# Designing a minibinder against a cyanobacterial DUF4351 protein

The target is a DUF4351 domain-containing protein from Cyanophyceae, possibly one domain of a longer chain. Its site comprises an N-terminal strand and a largely hydrophobic surface formed by several helices.

Target sequence: MAKTLISRDLLQHWLNENVRHAHERGVETGKRQGFKDGQQAGAAFVLQILLEQRLGVLDADLHRWIAELSLSQLCALAVHLPQVTTPADLYAWLKQA

Starting 93-residue minibinder: SPLDQIEDIVIEQISPTEVRITVNLEELSEKDADVILVNVLWLVMQTKHKEGLIPRKENVTMISPSGKVIKRTVELTDEQAERAKKFGEELSQ

The binder sets its first strand against the target's strand and its two helices against the helical surface. All structures and effects on binding are computed, not measured. Each design is compared with the parent, the best sequence so far, and substitutions always refer to the binder.

## 1. I11T

I11T is predicted to leave binding about unchanged, so the parent stays. In the first strand, I11 pairs its backbone with target L5 and I6 and packs against both. With threonine the pose shifts: the pairing moves to target T4, and binder E7 loses its backbone hydrogen bond to target R8. Both side chains are β-branched and suit a strand, which may explain the tolerance.

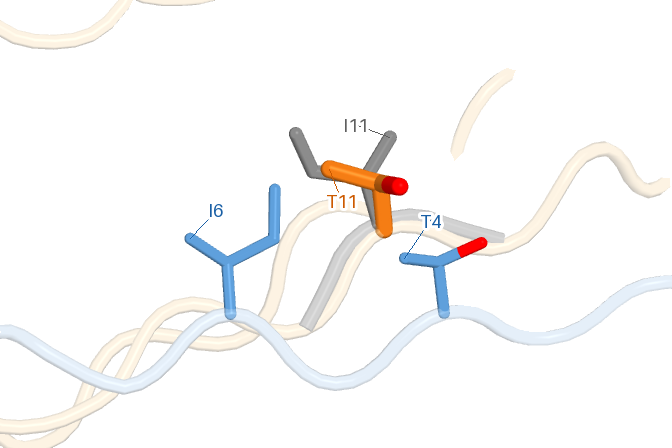
I11T near target T4 and I6, with the old binder overlaid on the new pose, the old side chain gray, the new one orange and target residues blue. Throughout, dashed lines are the polar contacts of just the one model drawn; the text counts only contacts that most of the models share.

## 2. K48P + R83K

K48P + R83K is predicted to impair binding severely, and no reliable pose emerges. K48 has no stable target contact, but it lies in the first helix, which proline could disrupt. R83, in the second helix, forms a salt bridge with target E52; lysine keeps the charge with shorter reach. Either change could be responsible.

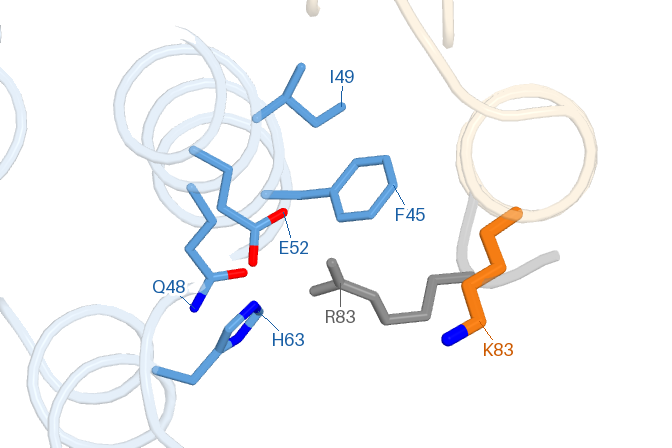
R83K with target F45, Q48, I49, E52 and H63.

## 3. N39I + E75Y

N39I + E75Y comes out behind in the prediction, with its placement uncertain. N39, in the first helix, only grazes target Q39, L71 and C75, while E75, in the fourth strand, brushes target Q53. Both substitutions make polar positions more hydrophobic, but such faint contacts do not explain the loss.

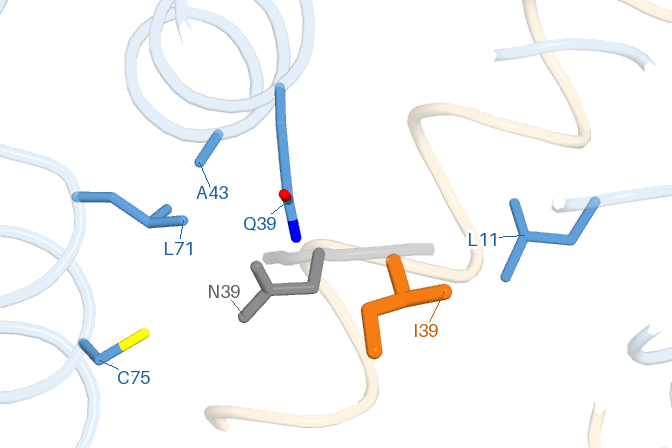
N39I, overlaid on the earlier pose, near target L11, Q39, A43, L71 and C75.

## 4. D8N

D8N is predicted to improve binding and is carried forward. This first-strand residue only skims target R8 before and after, while neighboring I9 gains packing against target L11. Removing a negative charge near an arginine is not an obvious gain, so the benefit may be indirect, through how the strand settles.

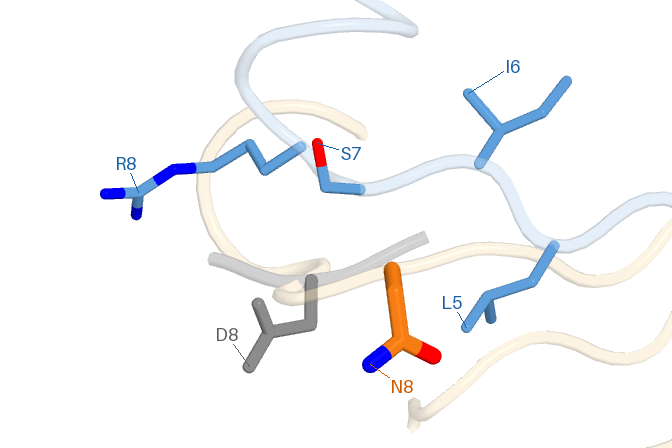
D8N beside target L5, I6, S7 and R8.

## 5. I11V + Q46E

I11V + Q46E is predicted to be tolerated, without displacing the parent. Valine, also β-branched, keeps the packing on target I6 and adds a backbone hydrogen bond to it. In the first helix, Q46 has no persistent contact, and glutamate merely approaches target W14.

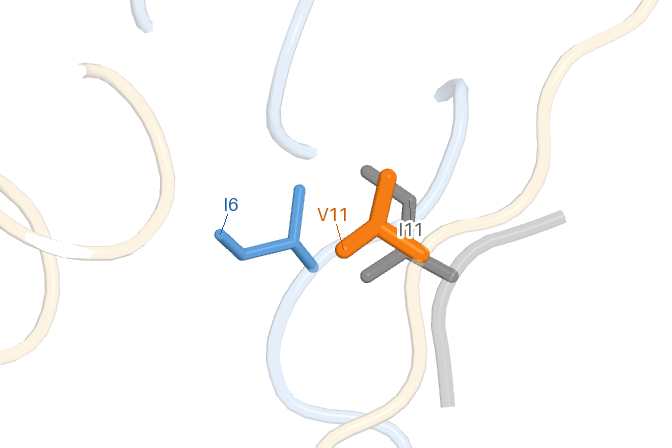
I11V beside target I6, with the old binder overlaid on the new pose.

## 6. E12Q + Q80E

E12Q + Q80E falls far behind in the prediction and yields no dependable pose. E12, in the first strand, rests against target K3, and glutamine removes a complementary charge. Q80, in the second helix, packs on target I49 and hydrogen-bonds to target E52. A glutamate there could repel E52, a plausible cause that this pair cannot isolate.

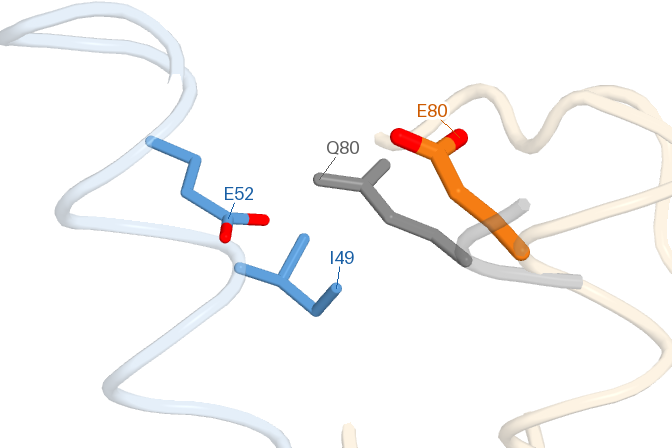
Q80E, overlaid on the earlier pose, with target I49 and E52.

## 7. I11H + S15Y

I11H + S15Y is predicted to be highly damaging, and the binder cannot be placed with confidence. Histidine replaces the branched side chain that packs on target I6 with a polar ring, which may fit the paired strands poorly. S15, further along, has no lasting target contact, though tyrosine there could also contribute.

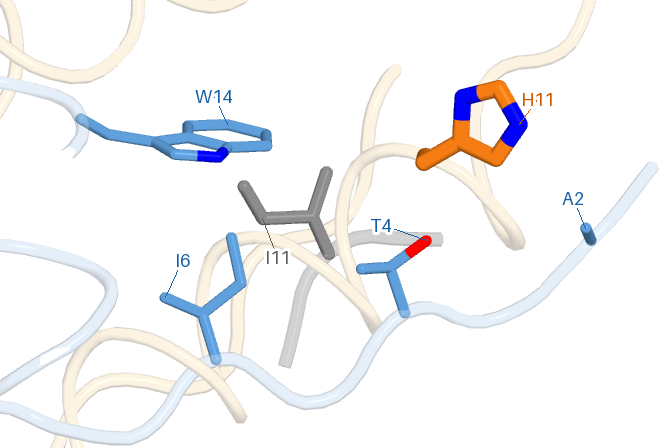
I11H, overlaid on the earlier pose, near target A2, T4, I6 and W14.

## 8. S29E + D34N

S29E + D34N comes out ahead in the prediction and becomes the parent. Loop position 29 makes no stable contact either way. In the first helix, N34 retains the aspartate's packing on target A78 and L81 and adds a hydrogen bond to the A78 backbone. An amide can donate to a carbonyl where a carboxylate cannot, an attractive explanation, although S29E may share the credit. Binder I9 loses its packing on target L11.

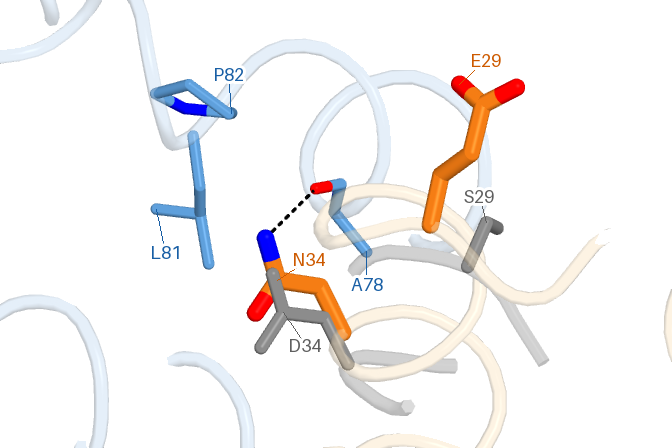
D34N and S29E, with target A78, L81 and P82.

## 9. N39Y

N39Y is predicted to impair binding sharply. The asparagine's slight contacts with target Q39, L71 and C75 give way to equally slight ones with target L11 and Q39, and binder Q13 loses its packing on target L5. Together with design 3, this suggests that larger, more hydrophobic side chains fit poorly here.

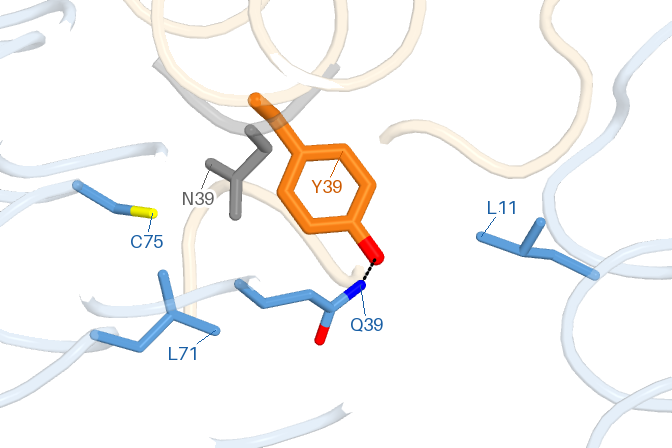
N39Y among target L11, Q39, L71 and C75.

## 10. E30D + L43F

E30D + L43F makes no appreciable difference to predicted binding and is not retained. In the first helix, phenylalanine keeps the leucine's packing on target L11 and W14 and also reaches target I6, while the shorter D30 loses contact with target P82. Elsewhere, binder L91 gains target V19 and binder Q13 releases target L5. Gains and losses may cancel.

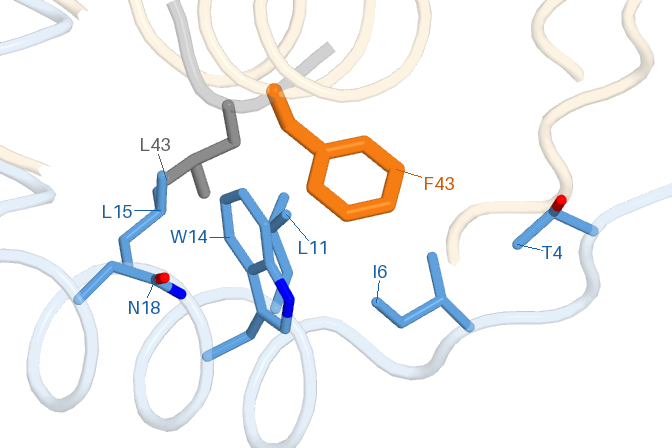
L43F with target T4, I6, L11, W14, L15 and N18.

## 11. N34H + A84W

N34H + A84W is predicted to be damaging. Histidine still packs on target A78 and L81 and adds P82, but the hydrogen bond to the A78 backbone disappears. In the second helix, W84 lies against target F45 just as alanine does, adding bulk without a new partner. The lost bond or crowding could account for the decline.

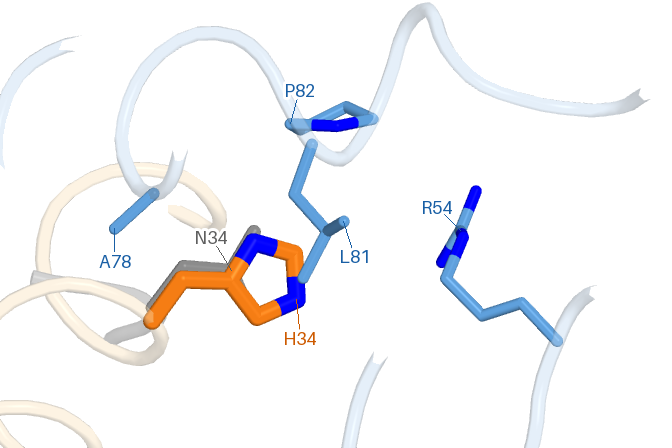
N34H near target R54, A78, L81 and P82.

## 12. I11H + R20F

With I11H + R20F, the prediction drops far below the parent. The pose shifts, and position 11 loses both its backbone pairing and its packing with target L5 and I6. R20, in the second strand, only grazes target A2, and phenylalanine makes no stable contact. Histidine 11 is shared with design 7, making it the likelier cause, though it is never tested alone.

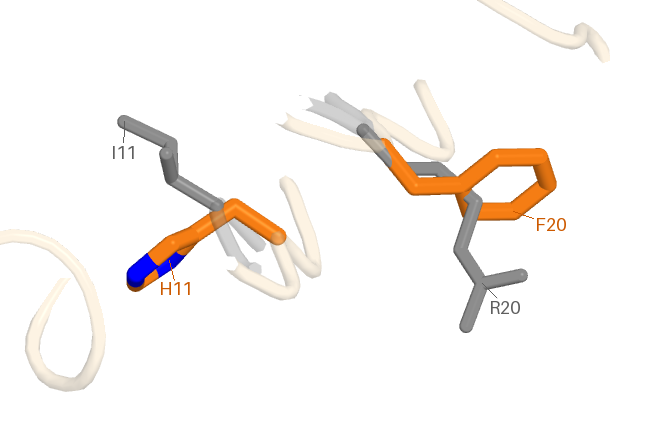
I11H and R20F, with the old binder overlaid on the new pose and no target residue close enough to show.

## 13. V40H

V40H is predicted to be strongly damaging. This first-helix valine hardly reaches target L11, and histidine only brushes target W14, yet the pose shifts. Binder Q13 loses target L5, binder N34 loses its packing on target A78, and binder V38 trades target A43 for V46. Valine may help position the helix in a way that a larger polar ring cannot.

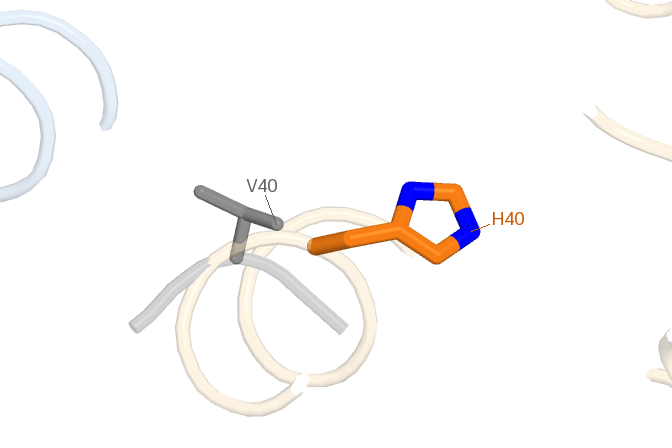
V40H, with the old binder overlaid on the new pose and no target residue within drawing range.

## 14. W42F + K71E

W42F + K71E is predicted to be advantageous, and both substitutions are kept. In the first helix, phenylalanine preserves the tryptophan's packing on target W14 and G42 and adds F45. Binder I6 and I9 gain packing on target L15 and L11, respectively, and binder N39 gains a backbone hydrogen bond to target W14. The smaller ring may seat better over the glycine, although an indirect effect of K71E, which has no persistent contact in the fourth strand, remains possible.

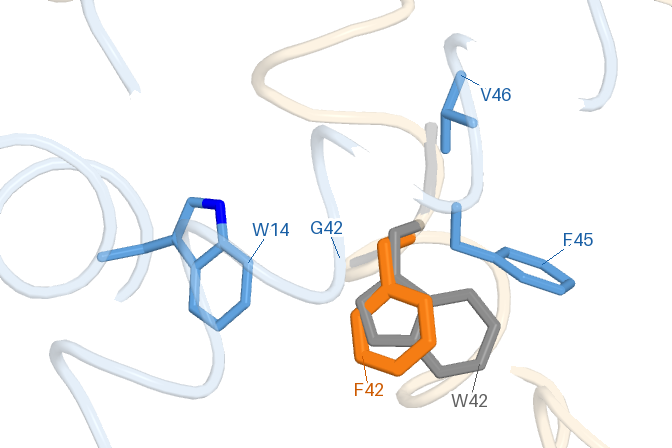
W42F with target W14, G42, F45 and V46.

## 15. V38L + L43W

V38L + L43W comes out far behind in the prediction. Position 38 keeps target A43 and L47 but exchanges A78 for V46, while position 43 keeps target L11 and W14 but loses I6 and L10. The pose shifts, and binder I11 loses its pairing with target L5. Enlarging both first-helix residues may overfill the interface, and a new backbone hydrogen bond from binder E75 to target Q53 does not compensate.

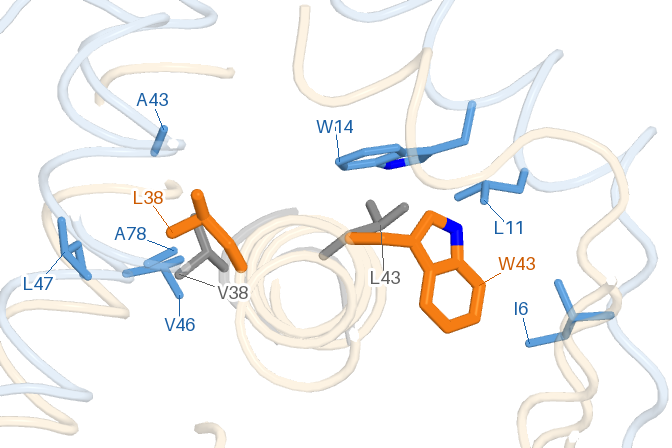
V38L and L43W with target I6, L11, W14, A43, V46, L47 and A78.

## 16. E12D

E12D is predicted to be neutral, leaving the parent in place. The shorter acid stays against target K3, gives up packing on target A2 and gains a hydrogen bond to target T4, apparently an even exchange.

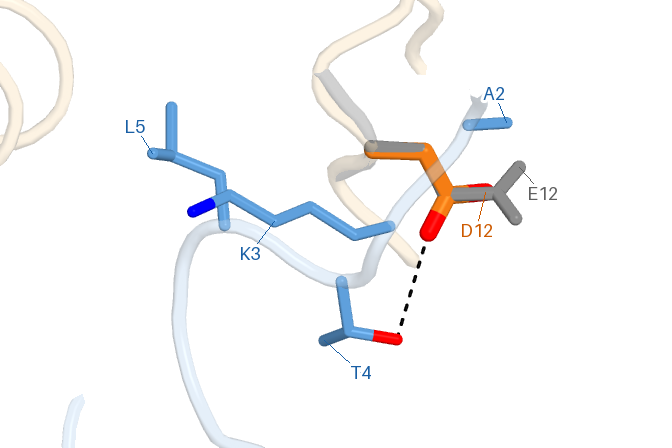
E12D beside target A2, K3, T4 and L5.

## 17. E12D + N24R

E12D + N24R is predicted to improve binding and becomes the parent. D12 again keeps target K3 and loses A2. Since E12D alone is neutral, the gain points to N24R or the combination, yet second-strand position 24 has no stable contact before or after. The pose shifts: binder L3 packs on target L15, and binder I6 leaves L15 for target L11 while gaining a backbone hydrogen bond to target R8. Binder I9 loses target L11, and binder I11 its pairing with target L5. How arginine might promote this is unclear.

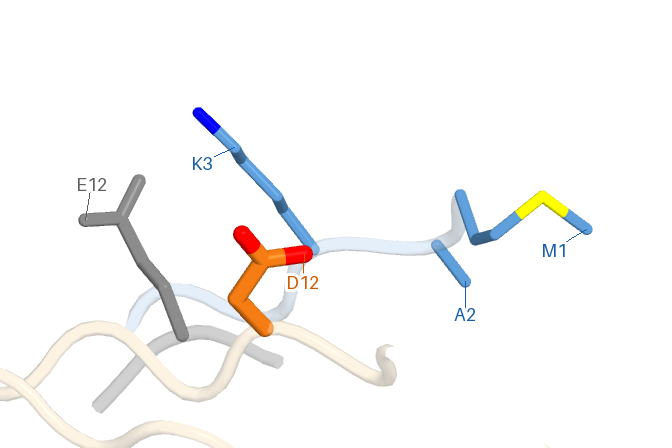
E12D near target M1, A2 and K3, with the old binder overlaid on the new pose.

## 18. I9V + R83V

For I9V + R83V, the prediction is a large loss of binding. V9 keeps the backbone pairing with target I6 but no longer packs against it. V83 still touches target F45 but cannot form the salt bridge to target E52. Each substitution thus removes a side-chain interaction, and either could matter.

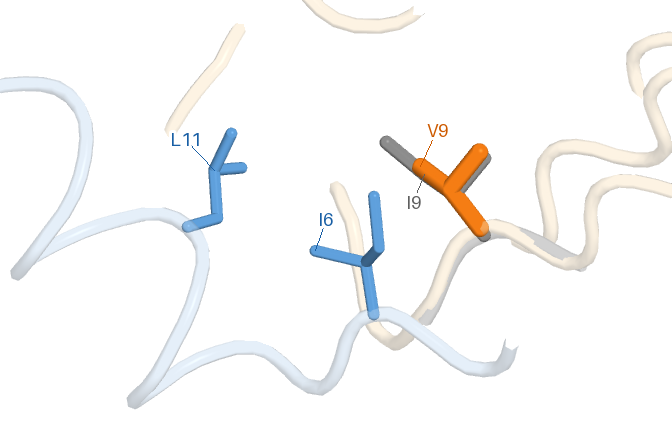
I9V near target I6 and L11.

## 19. I11V + F87M

I11V + F87M is predicted to impair binding. V11 preserves the backbone pairing, now with target T4. In the second helix, M87 keeps target A41 and F45 but loses G42, while binder F42 loses target W14 and Q39. Because I11V is tolerated in design 5, losing the flat ring over the glycine is the likelier cause.

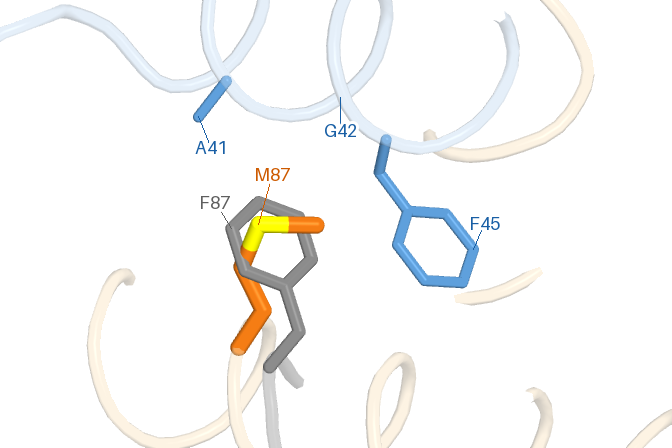
F87M with target A41, G42 and F45.

## The resulting binder

Design 17 is the best overall, carrying D8N + E12D + N24R + S29E + D34N + W42F + K71E. It comes out far ahead of the start in the prediction, with a confidently modelled interface.

Final sequence: SPLDQIENIVIDQISPTEVRITVRLEELEEKDANVILVNVLFLVMQTKHKEGLIPRKENVTMISPSGKVIERTVELTDEQAERAKKFGEELSQ

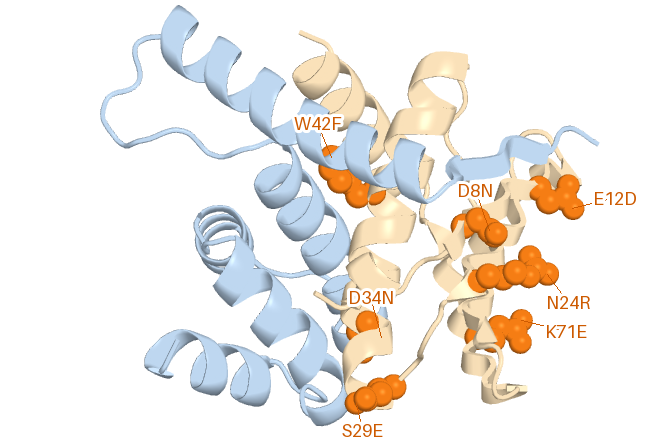
The final complex, with the target pale blue, the binder pale orange and side chains that differ from the start shown as orange spheres.

## What this target wants

The predictions favor a binder strand paired along target residues 2 to 8, with isoleucine at binder position 9, a β-branched residue at 11 and an acid at 12 beside target K3. Asparagine is preferred to aspartate at 8.

On the helical surface, they favor moderately sized hydrophobic residues: binder L37, V38 and L41 against the patch of target A43, V46, L47 and L50, and leucine or phenylalanine at 43 against target W14. The best design sets phenylalanines at 42 and 87 over target G42, and asparagine at 34 beside target A78, although that backbone hydrogen bond does not persist. At the polar edge, binder Q80 and R83 offer target E52 a hydrogen bond and a positive charge.

The clearest predicted liabilities are tyrosine at 39 and histidine at 40, each tested alone. Paired substitutions also argue, less directly, against histidine at 11, proline in the first helix, enlarging 38 and 43 together, an acid at 80 and replacing R83 or F87.